The starting design was a 63-residue minibinder with three helices, set against the twin-arginine translocation pathway signal protein of Mesorhizobium sp. Pch-S, or possibly one domain of it. Every structure and binding outcome described here was computed, not measured.

Target sequence: MEAMMAKITRRTIMKSIPTYGLAAVVPATAAAMDSPDRQLLALGVEFEARWSAERAVYEAEKGQDTHESDERCNAAARQTREVVELMTGHTAKTLAGYRLLARAYVWCRGENPDQPMAVSLDGPYDTTDKAIRSNLINSLLGHI

Starting binder: MSQAAIDLLAAILRTIEEYQRDYGFSYDEAVDLLIYGLVEKLLEGPESDDAVPEIAREVFPRD

Computed backbone of the complex, before any changes:
Amino acid sequence: MEAMMAKITRRTIMKSIPTYGLAAVVPATAAAMDSPDRQLLALGVEFEARWSAERAVYEAEKGQDTHESDERCNAAARQTREVVELMTGHTAKTLAGYRLLARAYVWCRGENPDQPMAVSLDGPYDTTDKAIRSNLINSLLGHI
Amino acid sequence: MSQAAIDLLAAILRTIEEYQRDYGFSYDEAVDLLIYGLVEKLLEGPESDDAVPEIAREVFPRD
């Protein structure tokens, strides 16, 4: 009963979250080399590639309810997490950097692989999502 | 810390308190709702390098 009520609450909040279009992938080209966020932007290229590969695994495993399928999905998520953890070492100085940290936050809080931009407000989370949200706030405080 | 940064921090803390009061959220839930609002504006807004201060003022009104 309580678990069903918690799921309903999460689904209600997730349905109220606006859907937005695909964020532009920041090119890893010469423009990224001149940015004050160049290190973060370089990590962002790898992050987006790994997240895209992760989503492809979720699609390929759709409808599979086996331990082996779960492990393949978890392995893909761990690849993305490796890059997100490196991103926690950075604050942003440009809008492109802020958008990457924002997308990393969405990754950290997403629970629905079919809606990668959905965000969950419930559940226990590790130090990575707290680090990303702190980096966003600290970026703003240093920016202003 | 500049005065503008001090004012922004105060607005952030006030927003967190309002979310806890208005929604019955824990501190972490209130912070996550606040951050989601910021993330939404960062991802949906026009691509302008000068947009960040405007987004901060819109998400965290000083008054």

The binder's second helix lay along target Ala102, Tyr105 and Ile137, with acidic side chains reaching target Arg109, Lys130 and Arg133. The end of that helix and the following loop met target Arg99, while the first and third helices rested on the target's C-terminal stretch. Each variant was compared with its parent, the best design up to that point.

## Asp28Glu + Leu43Pro

In the binder's second helix, Asp28 formed salt bridges with target Lys130 and Arg133, while Leu43 lay against target Tyr20, Arg99, Ala102 and Arg103. Predicted engagement of the target by the Asp28Glu + Leu43Pro variant waned sharply, and no reliable pose emerged. Proline may have distorted the helix end, although the longer acid could also have contributed.

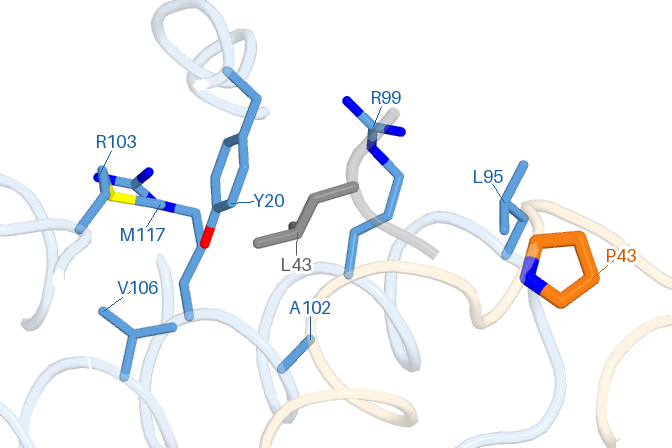
Leu43Pro overlaid on the parent's pose near target Arg99, Ala102 and Arg103, with the old side chain gray, the new one orange and target residues blue. These views use one predicted model apiece and draw its polar contacts as dashes; some don't hold up in repeat predictions, and the text doesn't count them.

## Val31Tyr + Glu47Asp

Binder Val31, in the second helix, touched target Arg133, and loop residue Glu47 paired with target Arg99. Modeling suggested that, upon Val31Tyr + Glu47Asp, the binder gained affinity for the target. Tyr31 reached target Ile137 as well as Arg133, Asp47 kept the salt bridge, and the pose shifted, taking binder Leu43 off target Tyr20. The ring plausibly covered more nonpolar surface, but neither substitution was tested alone. This variant became the parent.

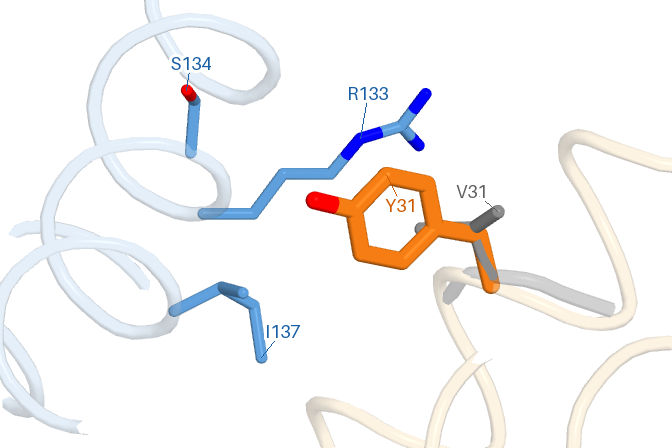
Val31Tyr beside target Arg133, Ser134 and Ile137.

## Asp32Trp

Binder Asp32, in the second helix, hydrogen-bonded to target Tyr105 and bridged Arg109 and Arg133, close to the target's own Asp129. Asp32Trp was predicted to disfavor complex formation strongly. Tryptophan bonded to Tyr105 and packed against it and Arg109, but both salt bridges vanished. Balancing the arginines evidently mattered more than removing an acid from beside Asp129.

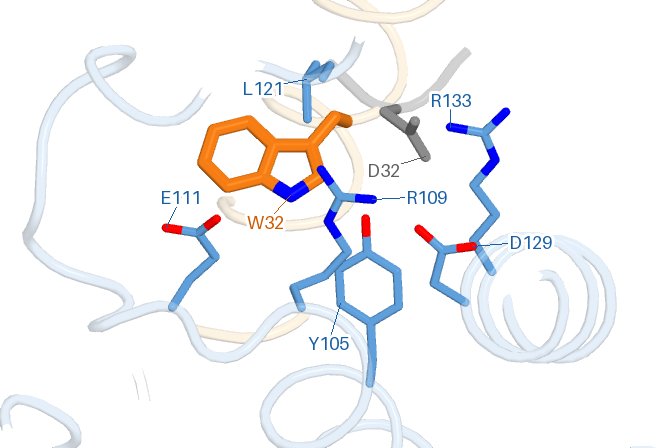
Asp32Trp among target Tyr105, Arg109, Asp129 and Arg133.

## Ala56Tyr

Ala56, in the binder's third helix, only grazed target Leu140. Computed engagement by the Ala56Tyr variant waned. The ring settled on target Ile144, and new contacts appeared elsewhere, including binder Ala5 against target Leu141. These additions did not explain the decline.

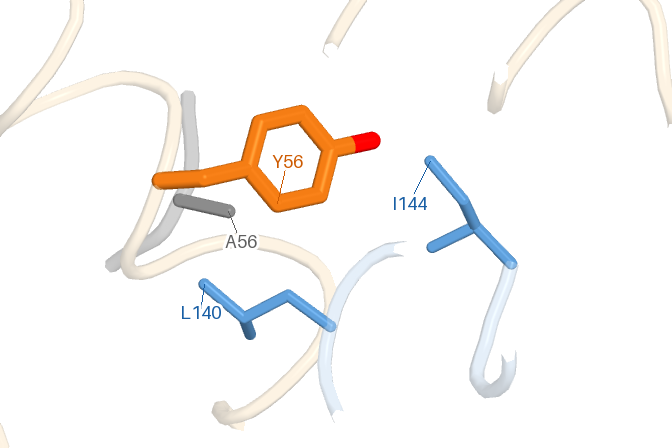
Ala56Tyr near target Leu140 and Ile144, with the parent overlaid on the variant's pose.

## Val39Pro

Binder Val39 sat within the second helix, against target Ala102 and Tyr105. Modeling suggested that, upon Val39Pro, the binder lost much of its affinity, and no dependable pose was found. Proline lacks the amide hydrogen that helical bonding requires and probably disrupted the main binding helix.

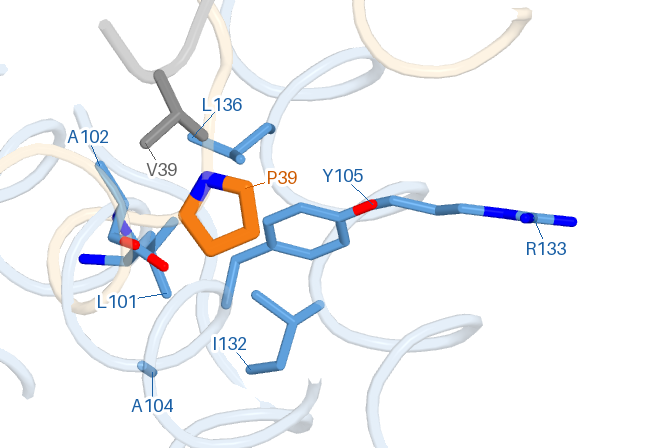
Val39Pro overlaid on the parent's pose near target Ala102 and Tyr105.

## Gly45Leu

Gly45, in the binder's loop after the second helix, hydrogen-bonded through its backbone to target Arg99. Gly45Leu was predicted to disfavor complex formation. That bond survived, but binder Pro46 lost its backbone bond to Arg99, and binder Asp49 its bond to the backbone of target Leu95. The turn may have needed glycine's conformational freedom.

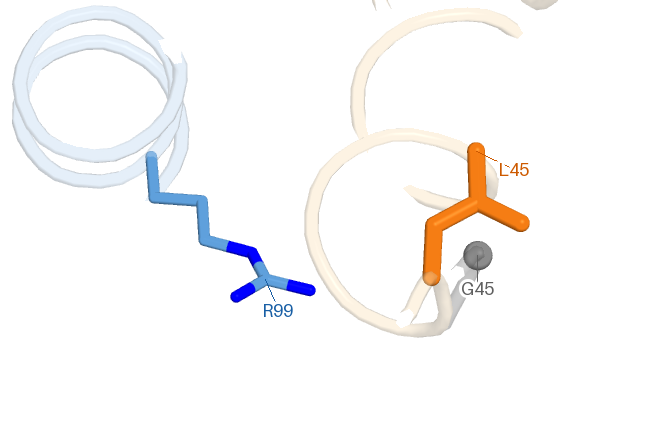
Gly45Leu beside target Arg99.

## Ile35Leu + Gly45Asp

Binder Ile35, midway along the second helix, rested on target Tyr105, Arg133 and Ile137, while Gly45 bonded to target Arg99. Predicted engagement by the Ile35Leu + Gly45Asp variant fell steeply. Leu35 kept its neighbors and added target Leu136, but Asp45 scarcely reached Arg99, and binder Pro46 and Asp47 lost their bonds to it. A disturbed loop again seemed likely, though Leu35 could not be cleared.

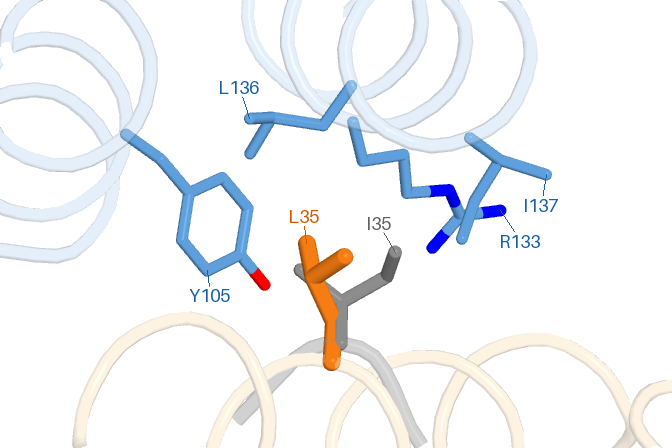
Ile35Leu among target Tyr105, Arg133, Leu136 and Ile137.

## Tyr31Phe

Binder Tyr31 lay across target Arg133 and Ile137. Modeling suggested that, upon Tyr31Phe, the binder retained about the same affinity. Phenylalanine made the same contacts, implying that the hydroxyl added little. The parent kept its tyrosine.

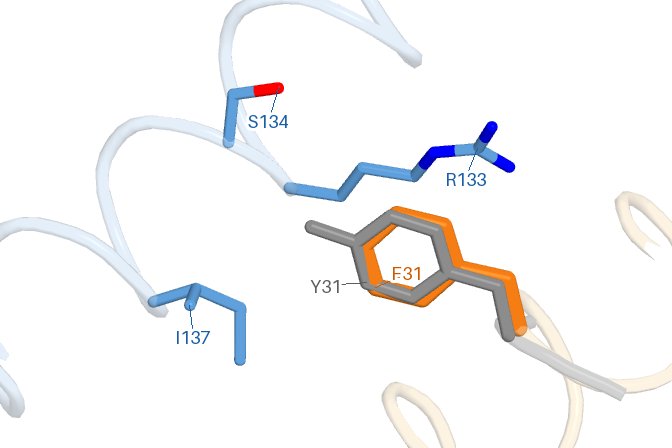
Tyr31Phe beside target Arg133, Ser134 and Ile137.

## Thr15Ser

Thr15, in the binder's first helix, had no consistent contact with the target. Thr15Ser was predicted to favor complex formation. Serine made none either, but binder Phe60 now met target Ile137. Removing a methyl group may have let the helices settle differently, an indirect effect that the contacts could not confirm. This variant became the parent.

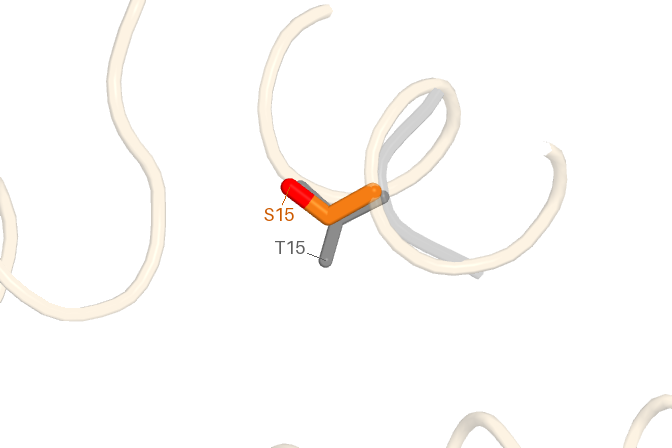
Thr15Ser, with no target residue near enough to draw.

## Glu29Gln + Tyr36Glu

In the binder's second helix, Glu29 brushed target Leu121, while Tyr36 packed against target Tyr105, Arg109, Met117 and Val119 and hydrogen-bonded to Arg109. Computed engagement by the Glu29Gln + Tyr36Glu variant persisted essentially unchanged. Gln29 made no lasting contact, and Glu36 formed a salt bridge with Arg109, which perhaps offset the lost aromatic packing. Neither substitution was carried forward.

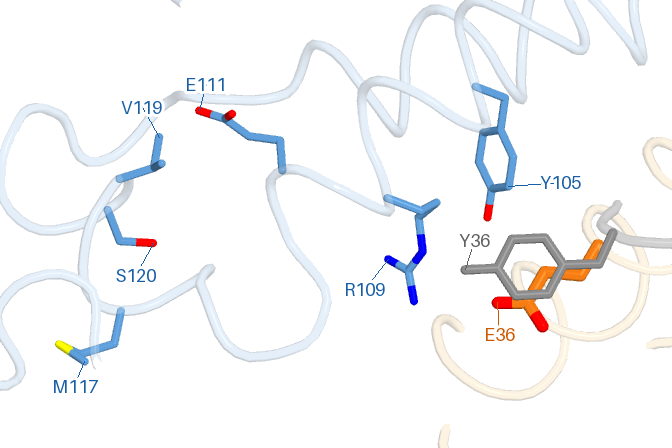
Tyr36Glu near target Tyr105, Arg109, Met117 and Val119.

## Leu42Ile + Asp47Tyr

Binder Leu42, late in the second helix, lay on target Tyr98 and Ala102 and bonded through its backbone to target Arg99, the partner of binder Asp47. Modeling suggested that, upon Leu42Ile + Asp47Tyr, the binder lost considerable affinity. Ile42 preserved those contacts, whereas Tyr47 only skimmed target Leu95 and Arg99. The missing salt bridge was a plausible cause, but isoleucine's branching may also have cost something.

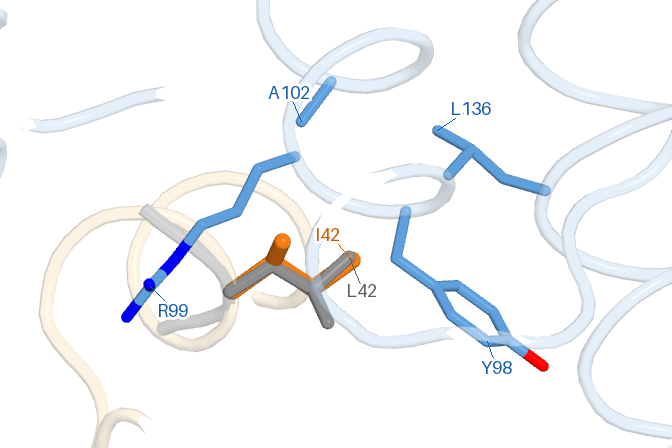
Leu42Ile near target Tyr98, Arg99 and Ala102, with the parent overlaid on the variant's pose.

## Leu8Phe + Ile35Trp

Leu8, in the binder's first helix, touched target Leu140 and Leu141, and binder Ile35 sat against target Tyr105, Arg133 and Ile137. Leu8Phe + Ile35Trp was predicted to disfavor complex formation severely, leaving no trustworthy pose. Either ring, or both, may have been too bulky for a site already filled by an aliphatic side chain.

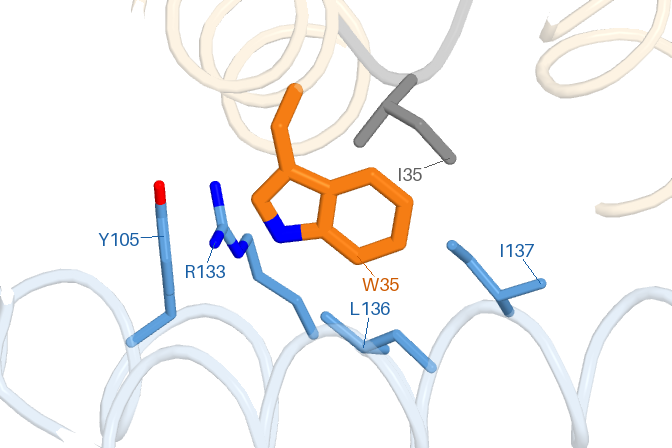
Ile35Trp among target Tyr105, Arg133, Leu136 and Ile137.

## Phe25Leu + Val39Tyr

Binder Phe25, in the loop before the second helix, touched target Leu121, and binder Val39 met target Ala102 and Tyr105. Predicted engagement by the Phe25Leu + Val39Tyr variant waned. Leu25 lost contact, while Tyr39 left Tyr105 for target Arg103 and Val106, staying on Ala102. Binder Asp32 also lost its salt bridge to target Arg133. The large ring may have displaced the helix, although its effect was not isolated.

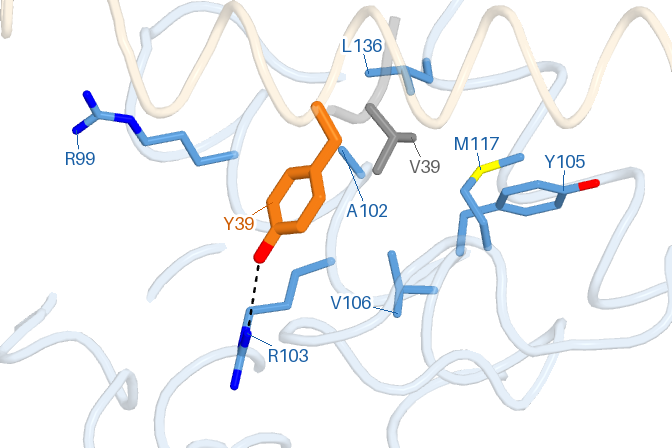
Val39Tyr among target Ala102, Arg103, Tyr105 and Val106.

## Ile12Gln + Pro46Glu

Ile12, in the binder's first helix, packed against target Ile137, and the backbone of binder Pro46 bonded to target Arg99. Modeling suggested that, upon Ile12Gln + Pro46Glu, affinity dropped sharply. Gln12 hardly met Ile137, and Glu46 only grazed target Leu95 and Arg99, forming no salt bridge. Weaker hydrophobic packing, a looser loop or both could have been responsible.

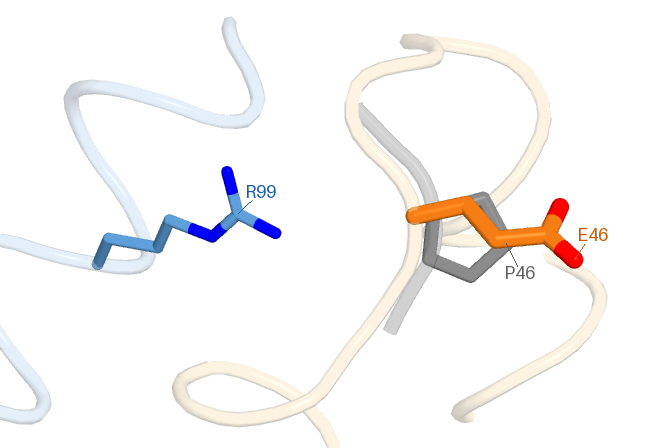
Pro46Glu beside target Arg99.

## Leu42Arg

Binder Leu42 covered target Tyr98 and Ala102, with its backbone bonded to target Arg99. Leu42Arg was predicted to disfavor complex formation strongly, and no credible pose resulted. The substitution probably forced a positive charge into a nonpolar site beside the target's own arginine.

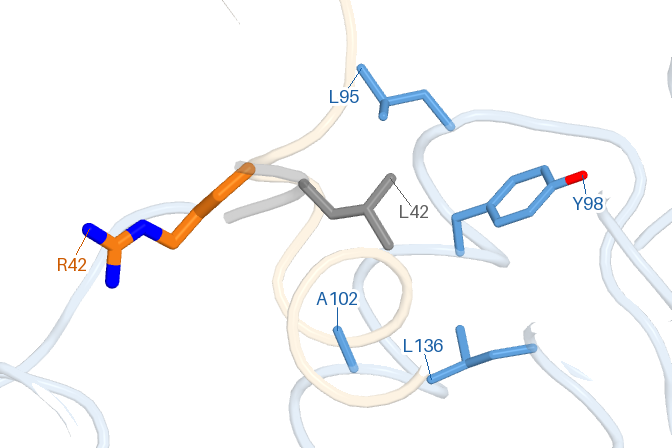
Leu42Arg overlaid on the parent's pose near target Leu95, Tyr98, Ala102 and Leu136.

## Val52Tyr

Val52, in the binder's third helix, nestled among target Leu95, Tyr98 and His143. Computed engagement by the Val52Tyr variant weakened greatly. Tyrosine kept Tyr98 but otherwise turned to target Ser139, Leu140 and the backbone of Leu136, while binder Leu38 lost contact with Leu140. The ring seemed too large for valine's niche and apparently disturbed the surrounding packing.

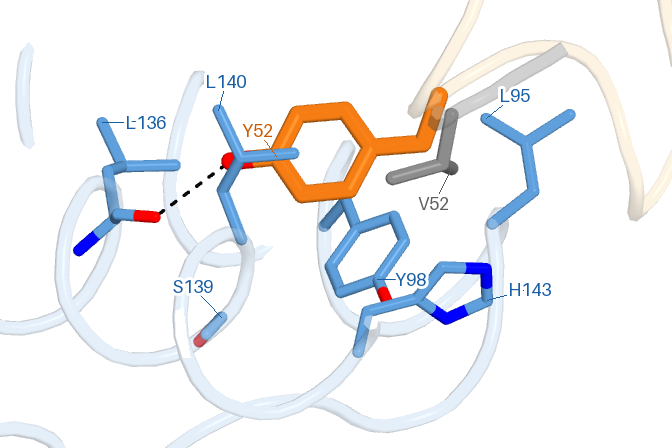
Val52Tyr among target Leu95, Tyr98, Leu136, Leu140 and His143.

## Leu8Glu + Pro46Leu

Binder Leu8 rested on target Leu140 and Leu141, and binder Pro46 bonded through its backbone to target Arg99. Modeling suggested that, upon Leu8Glu + Pro46Leu, the binder lost much of its affinity. The pose shifted, Glu8 made no stable contact, Leu46 only brushed target Leu95 and Arg99, and binder Asp47 lost its salt bridge. Charge presumably suited the leucine patch poorly, but the altered loop was an equally plausible cause.

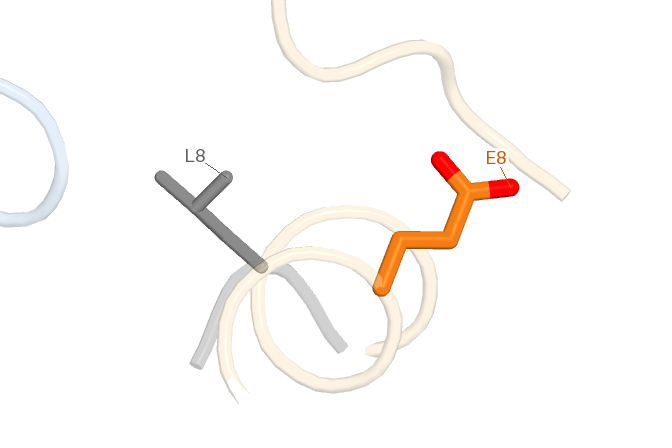
Leu8Glu, with the parent overlaid on the variant's pose and no target residue near enough to draw.

## Phe25Leu + Glu29Gln

Binder Phe25 packed against target Leu121, which binder Glu29 only skimmed. Phe25Leu + Glu29Gln was predicted to leave complex formation largely unaffected. Both new residues touched Leu121, and Gln29 hydrogen-bonded to its backbone. This edge appeared tolerant, which pointed toward Val39Tyr as the liability in the earlier pairing with Phe25Leu. The parent was retained.

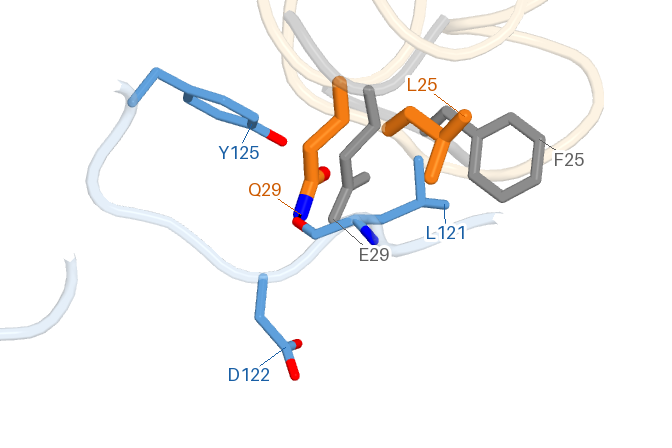
Phe25Leu and Glu29Gln near target Leu121, Asp122 and Tyr125.

## Leu33Tyr + Val39Ile

In the binder's second helix, Leu33 touched target Val119, and Val39 lay against target Ala102 and Tyr105. Predicted engagement by the Leu33Tyr + Val39Ile variant waned. Tyr33 met the target's Ile8 instead, and Ile39 kept valine's partners, but binder Leu42 came off Ala102. Extra bulk at position 39 may have lifted the helix, though the tyrosine could share responsibility.

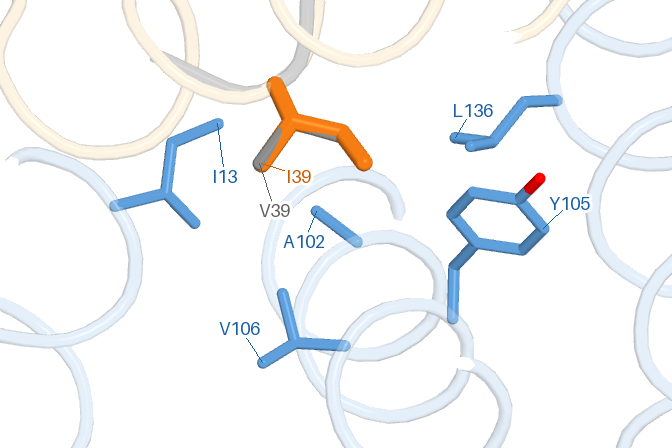
Val39Ile near target Ala102, Tyr105 and Val106, with the parent overlaid on the variant's pose.

## What the predictions favored

The best design carried Thr15Ser + Val31Tyr + Glu47Asp. Its predicted binding was far better than that of the starting design, and its interface was modeled with confidence.

Final binder: MSQAAIDLLAAILRSIEEYQRDYGFSYDEAYDLLIYGLVEKLLEGPDSDDAVPEIAREVFPRD

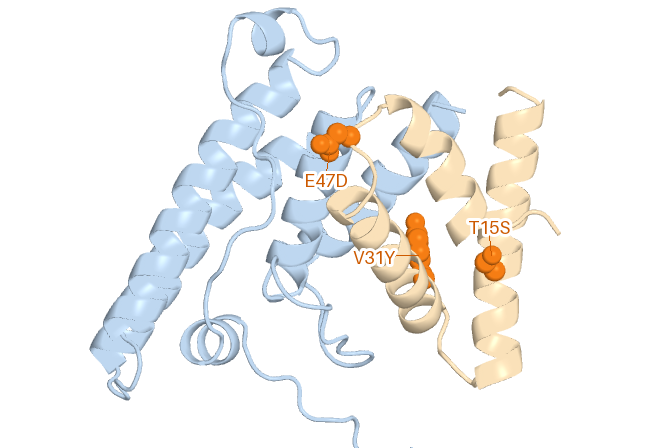
The whole final complex, with the target pale blue, the binder pale orange and side chains that differ from the start as orange spheres.

The predictions favored an unbroken second helix presenting closely fitted nonpolar side chains: binder Ile35, Val39, Leu42 and Leu43 along target Tyr98, Ala102, Tyr105 and Ile137. Binder Leu8, Ile12 and Val52 extended this surface across target Ile137, Leu140, Leu141 and His143. Either tyrosine or phenylalanine served at binder position 31, over target Arg133 and Ile137.

The target's arginines called for acids, with binder Asp32 between Arg109 and Arg133 and Asp47 at Arg99. The binder's Gly45 and Pro46 appeared to shape the backbone that also held Arg99. Binder positions 25, 29 and 36 accepted the alternatives tried in some combinations, and serine was preferred to threonine at position 15, away from the interface.

The predictions argued against proline in the binding helix, charge on the nonpolar patches, replacement of the loop glycine, and large rings at binder positions 32, 39, 52 and 56. Additional contacts did not by themselves improve predicted binding, particularly when they displaced the pairing with the target's arginines.